Side-chain substitutions in a minibinder against a bacterial anti-sigma factor antagonist

The starting design is a 63-residue minibinder whose two helices lie against a largely helical face of the target, a bacterial anti-sigma factor antagonist. All structures and effects on binding described here are computed, and none has been tested by experiment.

Target sequence: MEILKTEEHGVIILSPDGRLDSNSAPILEQEIGLIDSDDKGHHLLLDFSRVEYISSAGLRVVLKTVKERQTASKAFAVSNMQDHVREVFEISGFDSYVTIHHDTLKAIESFKV

Starting binder sequence: LFPDRPLTPEERERLLDDYAEIAEELWHRIVRARRDGDREGERRLRARARRLSRRFKRLYFRP

Predicted complex (target, then binder):
Amino acid sequence: MEILKTEEHGVIILSPDGRLDSNSAPILEQEIGLIDSDDKGHHLLLDFSRVEYISSAGLRVVLKTVKERQTASKAFAVSNMQDHVREVFEISGFDSYVTIHHDTLKAIESFKV
Amino acid sequence: LFPDRPLTPEERERLLDDYAEIAEELWHRIVRARRDGDREGERRLRARARRLSRRFKRLYFRP
């Protein structure tokens, strides 16, 4: 799994490409951990536009990230979910924990006020 | 089965693992029920998922 990392206006954007499963979920979890350890206070956005599939392993990483960033008072959002991935998050109730945006630009603007 | 006290790191990980697996299983069953035209089955499965999600939220995201 390739993960593109960019930064816009104090927001770090991670853009995973492919399937988020038991083999690849640890890669995303490690990238998030590196950002959190850097302690620069960046907001975090996961751009899921290229995420084709999510398993329980991937869901675990995202839910853990919600809890950890809430505890640290750091903003976290997800954008651009494909319909079948979004359905997994709706069934799991993920949308009640974190803001899900249709568009990455709107997600970045939501952090600024 | 978790107490009212804050969860240990190990308890938190176990709760998260269990929830994620059950949520994925419920999602597969919901998709199958929809594909089969089983509207009542889909409705019941979605209600189970909502109850599970509320319980998970109370335990995992406690202040």

On the binder's first helix, E13 and D17 form salt bridges with target R60, E13 also reaching K64, while binder L16 and Y19 cover target L63. Binder E24 hydrogen-bonds to target Y53 and S56, and binder W27 and I30 rest against target I91. Target E87 pairs with binder R34 and R46, one from each helix. Toward the end of the second helix, binder F56, Y60 and F61 between them meet target L63, V66, K67 and Y97. Substitutions always refer to the binder, and each step is compared with the best design so far.

Step 1. L16I + A20Q + R46W + R62E causes a large predicted loss and is discarded. The variant cannot be placed reliably, so only the old contacts offer clues. Binder L16 and A20 both sit against target R60, where a differently branched or longer side chain may fit poorly, and tryptophan cannot replace the salt bridge from binder R46 to target E87.

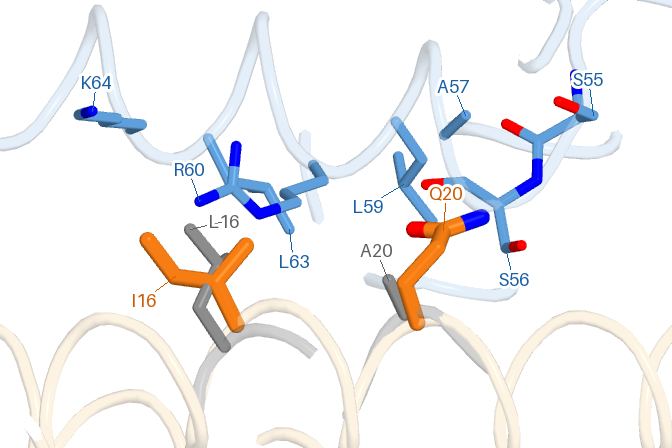
A20Q and L16I, laid onto the earlier pose near target S56, R60, L63 and K64, with old side chains gray, new ones orange and target residues blue. The close-ups each come from a single predicted structure, whose polar contacts are dashed; the discussion ignores those that don't recur across predictions.

Step 2. With Y19F + W27H, predicted affinity rises, and both substitutions are carried forward. Binder F19 stays against target L63 and S92, although the tyrosine's hydrogen bond to the S92 backbone is gone. Binder H27 keeps the tryptophan's contacts with target E87, V88 and I91 and adds a hydrogen bond to E87. A small polar ring plausibly suits this border between acidic and nonpolar surface, though the gain belongs to the pair.

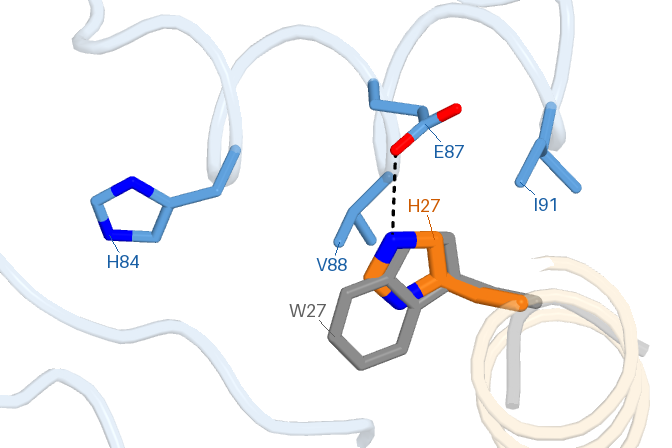
W27H beside target H84, E87, V88 and I91.

Step 3. L16G + R46S is predicted to impair binding severely and is dropped. No dependable binding arrangement emerges. Glycine removes the side chain that lay across target R60, L63 and K64 and tends to destabilize helices, while serine lacks the reach and charge to pair with target E87.

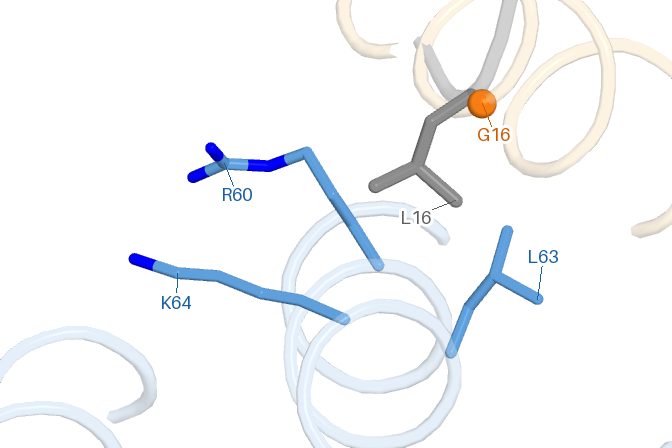
L16G opposite target R60, L63 and K64.

Step 4. The modelled interaction gets much weaker with E13I + L16V + R46N, which is rejected. The pose is again uncertain. The substitutions remove the charges that paired with target R60, K64 and E87, and shorten the leucine beside target L63. Binder L16 and R46 have changed together in every large loss so far, so their contributions cannot be separated.

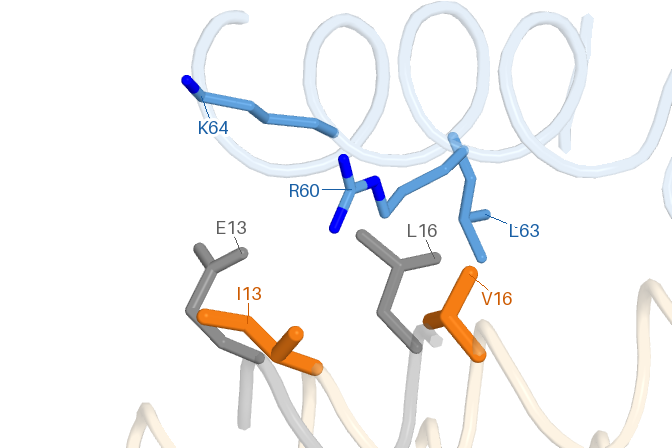
L16V and E13I near target R60, L63 and K64.

Step 5. F19L + E24T + R34M + F56Y brings a steep fall in predicted affinity and is not kept. Without a trustworthy pose, the cause is a matter of inference. Threonine is probably too short to reproduce the hydrogen bonds from binder E24 to target Y53 and S56, and methionine cannot form a salt bridge with target E87. Both phenylalanines touching target L63 are altered as well.

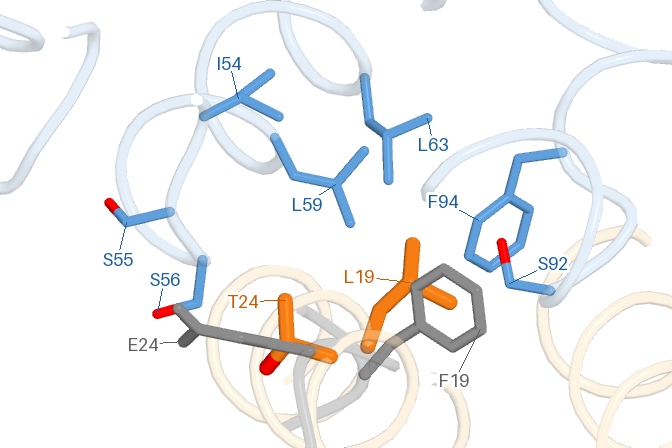
E24T and F19L near target S55, S56, L59, L63 and S92.

Step 6. For D17Q + H27L + S53N, the result is a large predicted loss, leaving the step 2 design in place. Binder N53 retains a hydrogen bond to the target S92 backbone and adds one to Y97, and binder F19 reaches target F94. However, binder Q17 only grazes target R60, and binder A20 loses target L59. Target E87 loses both the hydrogen bond from binder H27 and the salt bridge from binder R46, which may outweigh the new contacts.

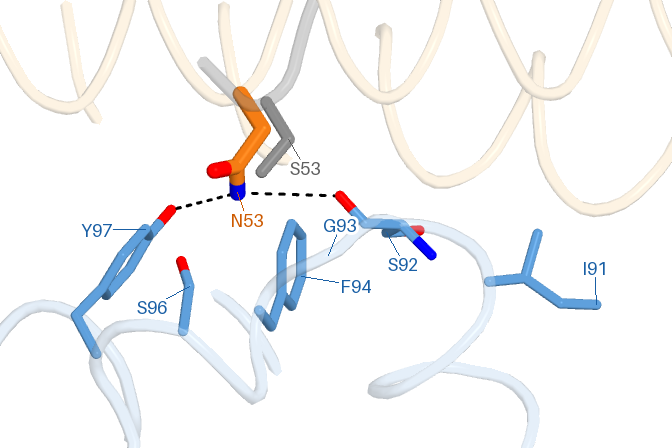
S53N beside target S92, G93 and Y97.

Step 7. D17V + E21R + S53G + K57R is predicted to improve binding and becomes the best design so far. The contacts do little to explain this. Binder V17 gives up the salt bridge to target R60, and binder R21 and G53 only brush target S56 and S92, respectively. Binder R57 stays against target Y97 without the lysine's hydrogen bond to S96. Binder F56 does gain target F94, perhaps because glycine lets the helix settle closer. The salt bridge from position 17 appears dispensable.

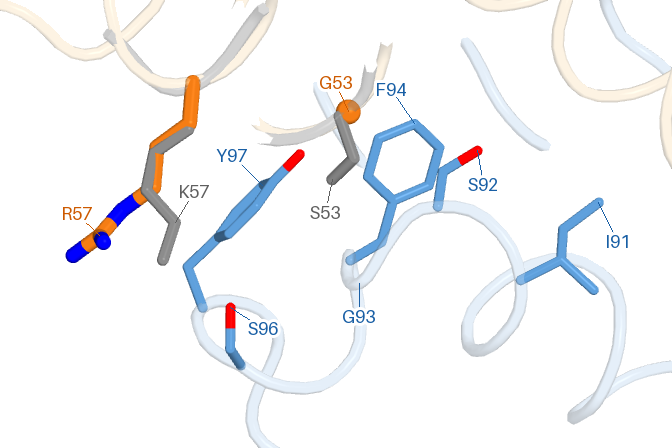
K57R and S53G near target S92, F94, S96 and Y97.

Step 8. Predicted affinity falls with R50F + F56Y, so the step 7 design stands. Binder F50 touches target G93 and makes a hydrogen bond between its backbone and that of I91, and binder R57 gains contacts with target S92 and G93. Binder Y56, however, loses the phenylalanine's hold on target L63 and F94. An added hydroxyl may be poorly accommodated on that nonpolar patch.

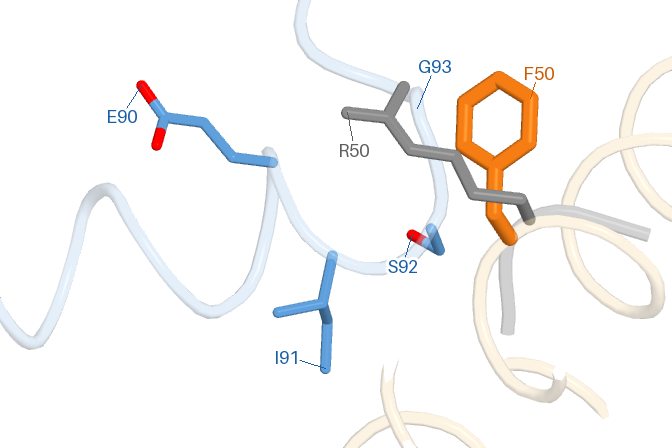
R50F beside target E90, I91, S92 and G93.

Step 9. H28M + F56D gives a weaker modelled interaction and is set aside. Binder H28 had only a marginal contact with target Y53, which methionine loses. The likelier cause is binder D56, a short, charged residue that no longer reaches target L63 or F94. New contacts from binder V17 to target R60, and from binder R57 to target S92 and F94, do not appear to compensate.

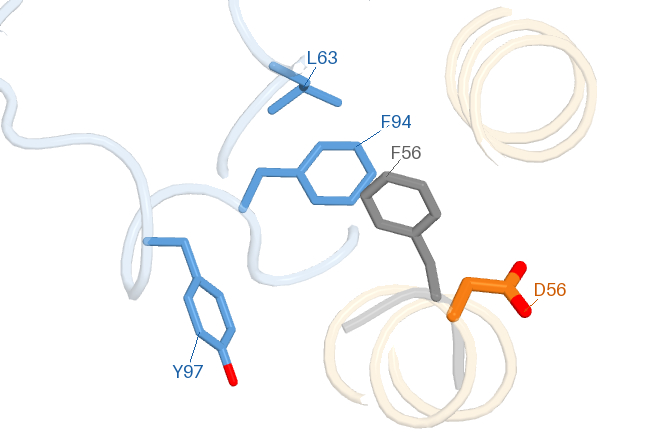
F56D near target L63, F94 and Y97.

Step 10. E24Y + R34K + A49Q leads to a predicted loss and is not adopted. The binder takes up a different pose, with its Y24 against target Y53, H84 and V88 and hydrogen-bonded to the I54 backbone. The glutamate's hydrogen bonds to target Y53 and S56 disappear, suggesting that they help set the binder's position. Binder Q49 gains a hydrogen bond to target E87, but binder K34, despite its positive charge, does not maintain the arginine's salt bridge.

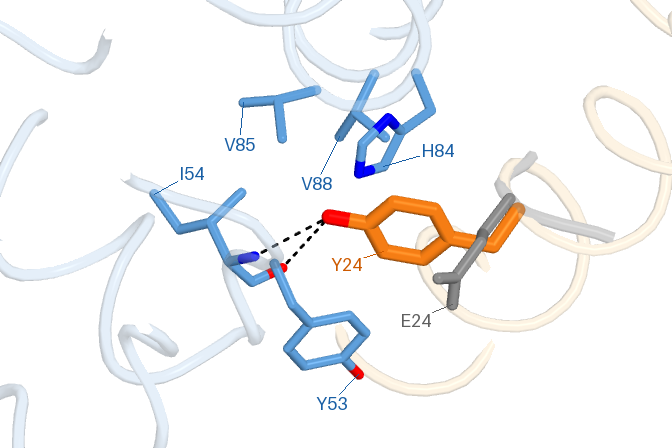
E24Y near target Y53, I54, H84 and V88, with the old binder laid onto the new pose.

Step 11. H28K + Y60L + F61M + R62K is predicted to impair binding and is discarded. Binder L60 and K62 hydrogen-bond to target K67 through their backbones, but the tyrosine's packing against K67 is lost. Binder M61 still meets target K67 and Y97 while losing V66, and binder K28 makes no lasting contact. Broad aromatic rings may cover this surface better than aliphatic side chains.

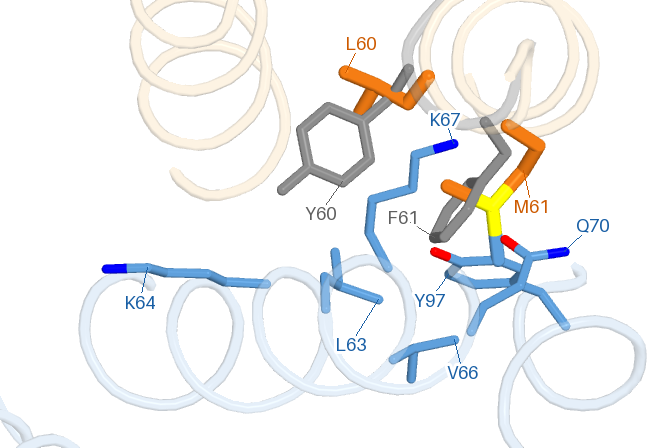
F61M and Y60L beside target V66, K67 and Y97.

Step 12. R34I + R54F + F56R sharply lowers predicted affinity and is rejected. The binder's placement becomes unreliable. Binder R54 had no persistent target contact, so the other substitutions are the more obvious suspects. Isoleucine removes a salt bridge to target E87, and arginine puts a charge where phenylalanine met target L63 and F94.

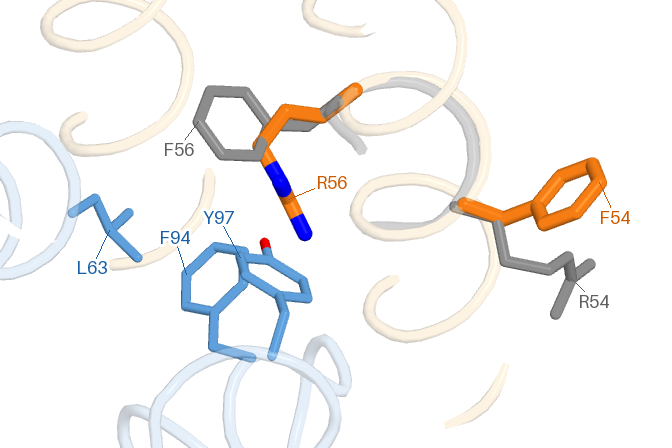
F56R and R54F, laid onto the earlier pose near target L63, F94 and Y97.

Step 13. I22E + A23V + R55Y yields a predicted gain, and all three substitutions are carried forward. Binder A23 scarcely reached target L59 and I91, whereas valine sits against both, probably filling a small hydrophobic gap. Binder F19 also regains target S92, and the backbones of binder R50 and target I91 form a hydrogen bond. Positions 22 and 55 make no steady target contact before or after, which points to valine without isolating its effect.

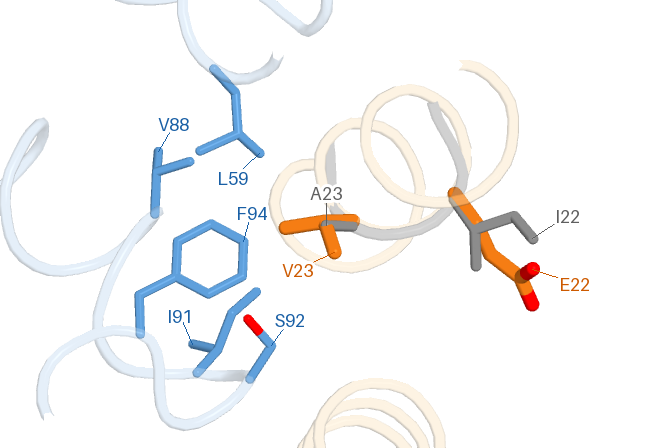
A23V and I22E near target L59, V88, I91 and S92.

Step 14. With R12A + R21E + H27Y + R50A, predicted affinity is essentially unchanged, and the step 13 design remains the best so far. Binder A12 removes a positive charge close to target K67, and binder E21 restores contact with target S56. Binder Y27 preserves the ring contacts with target E87, V88 and I91, but hydrogen-bonds to the H84 backbone instead of E87. Binder A50 keeps its backbone bond to target I91. These changes may be individually minor or may offset one another.

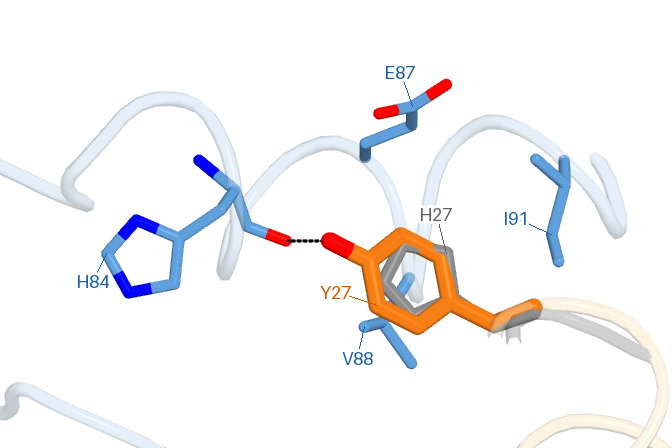
H27Y beside target H84, E87, V88 and I91.

Step 15. L1N + E10A + R50A leaves the modelled interaction about as strong as before and is not retained. Binder positions 1 and 10 have no stable contact with the target in either form. The hydrogen bond from position 50 to target I91 joins two backbones, which probably explains why alanine serves as well as arginine.

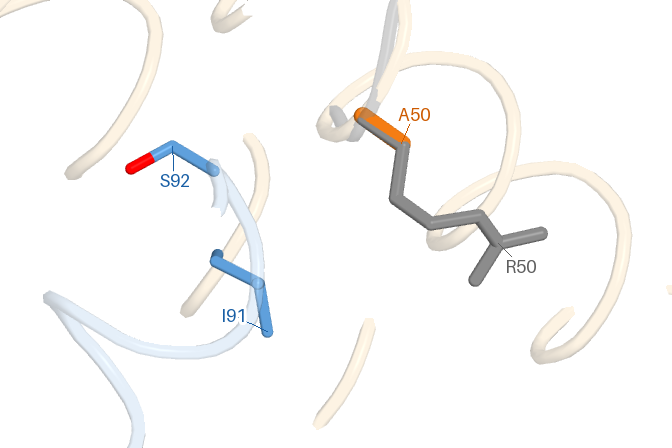
R50A next to target I91 and S92.

Step 16. F19M + V23M + I30A produces a large predicted loss and is dropped. No convincing pose is found. The substitutions replace the rigid ring on target L63, lengthen the side chain between target L59 and I91, and strip away the isoleucine's contact with I91. All three new residues are nonpolar, so shape probably matters here as well as hydrophobicity.

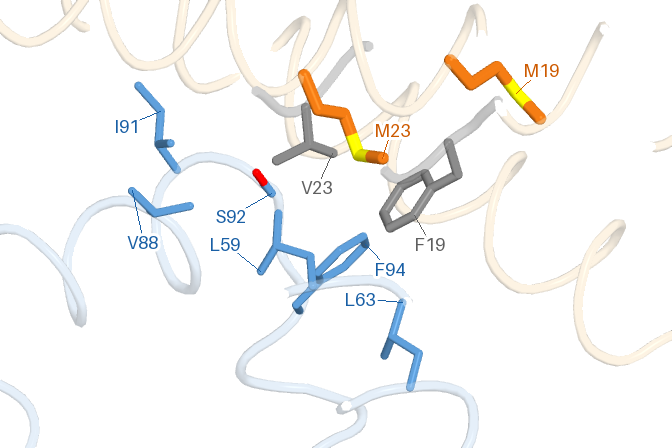
V23M and F19M near target L59, L63, I91 and S92.

The best design overall comes from step 13. It carries D17V + Y19F + E21R + I22E + A23V + S53G + R55Y + W27H + K57R, has a confidently modelled interface, and is predicted to bind far better than the start.

Final binder sequence: LFPDRPLTPEERERLLVDFAREVEELHHRIVRARRDGDREGERRLRARARRLGRYFRRLYFRP

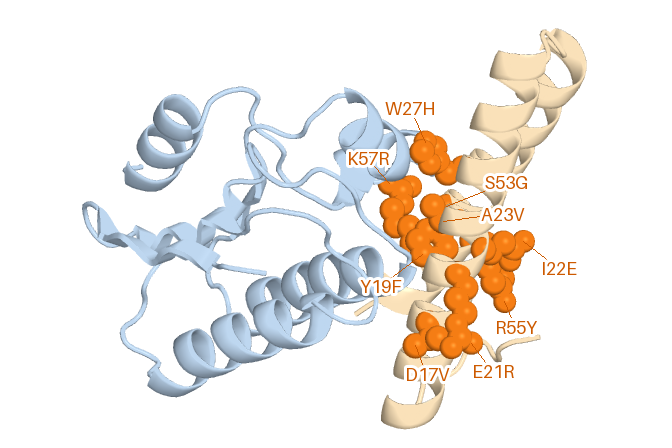
The final complex, with the target pale blue, the binder pale orange and side chains that differ from the start as orange spheres.

The predictions favor a closely fitted nonpolar center, although every preference is inferred from combined substitutions. Target L63 is best covered by binder L16, F19 and F56, and target L59 and I91 by small A20, compact V23 and I30. Aromatic residues at binder positions 60 and 61 suit the surface formed by target V66, K67 and Y97.

Around this center, the predictions favor specific polar partners: binder E13 for target R60, binder E24 for target Y53 and S56, and binder R34 and R46 for target E87. Binder position 27 suits a ring that can hydrogen-bond, with histidine preferred in the final design and tyrosine apparently tolerated. Binder positions 1, 10 and 50 appear permissive, and position 17 need not be acidic. The changes to avoid are those that accompany predicted losses: polar or charged groups at binder position 56, replacement of binder L16 or E24, and removal of either arginine that pairs with target E87.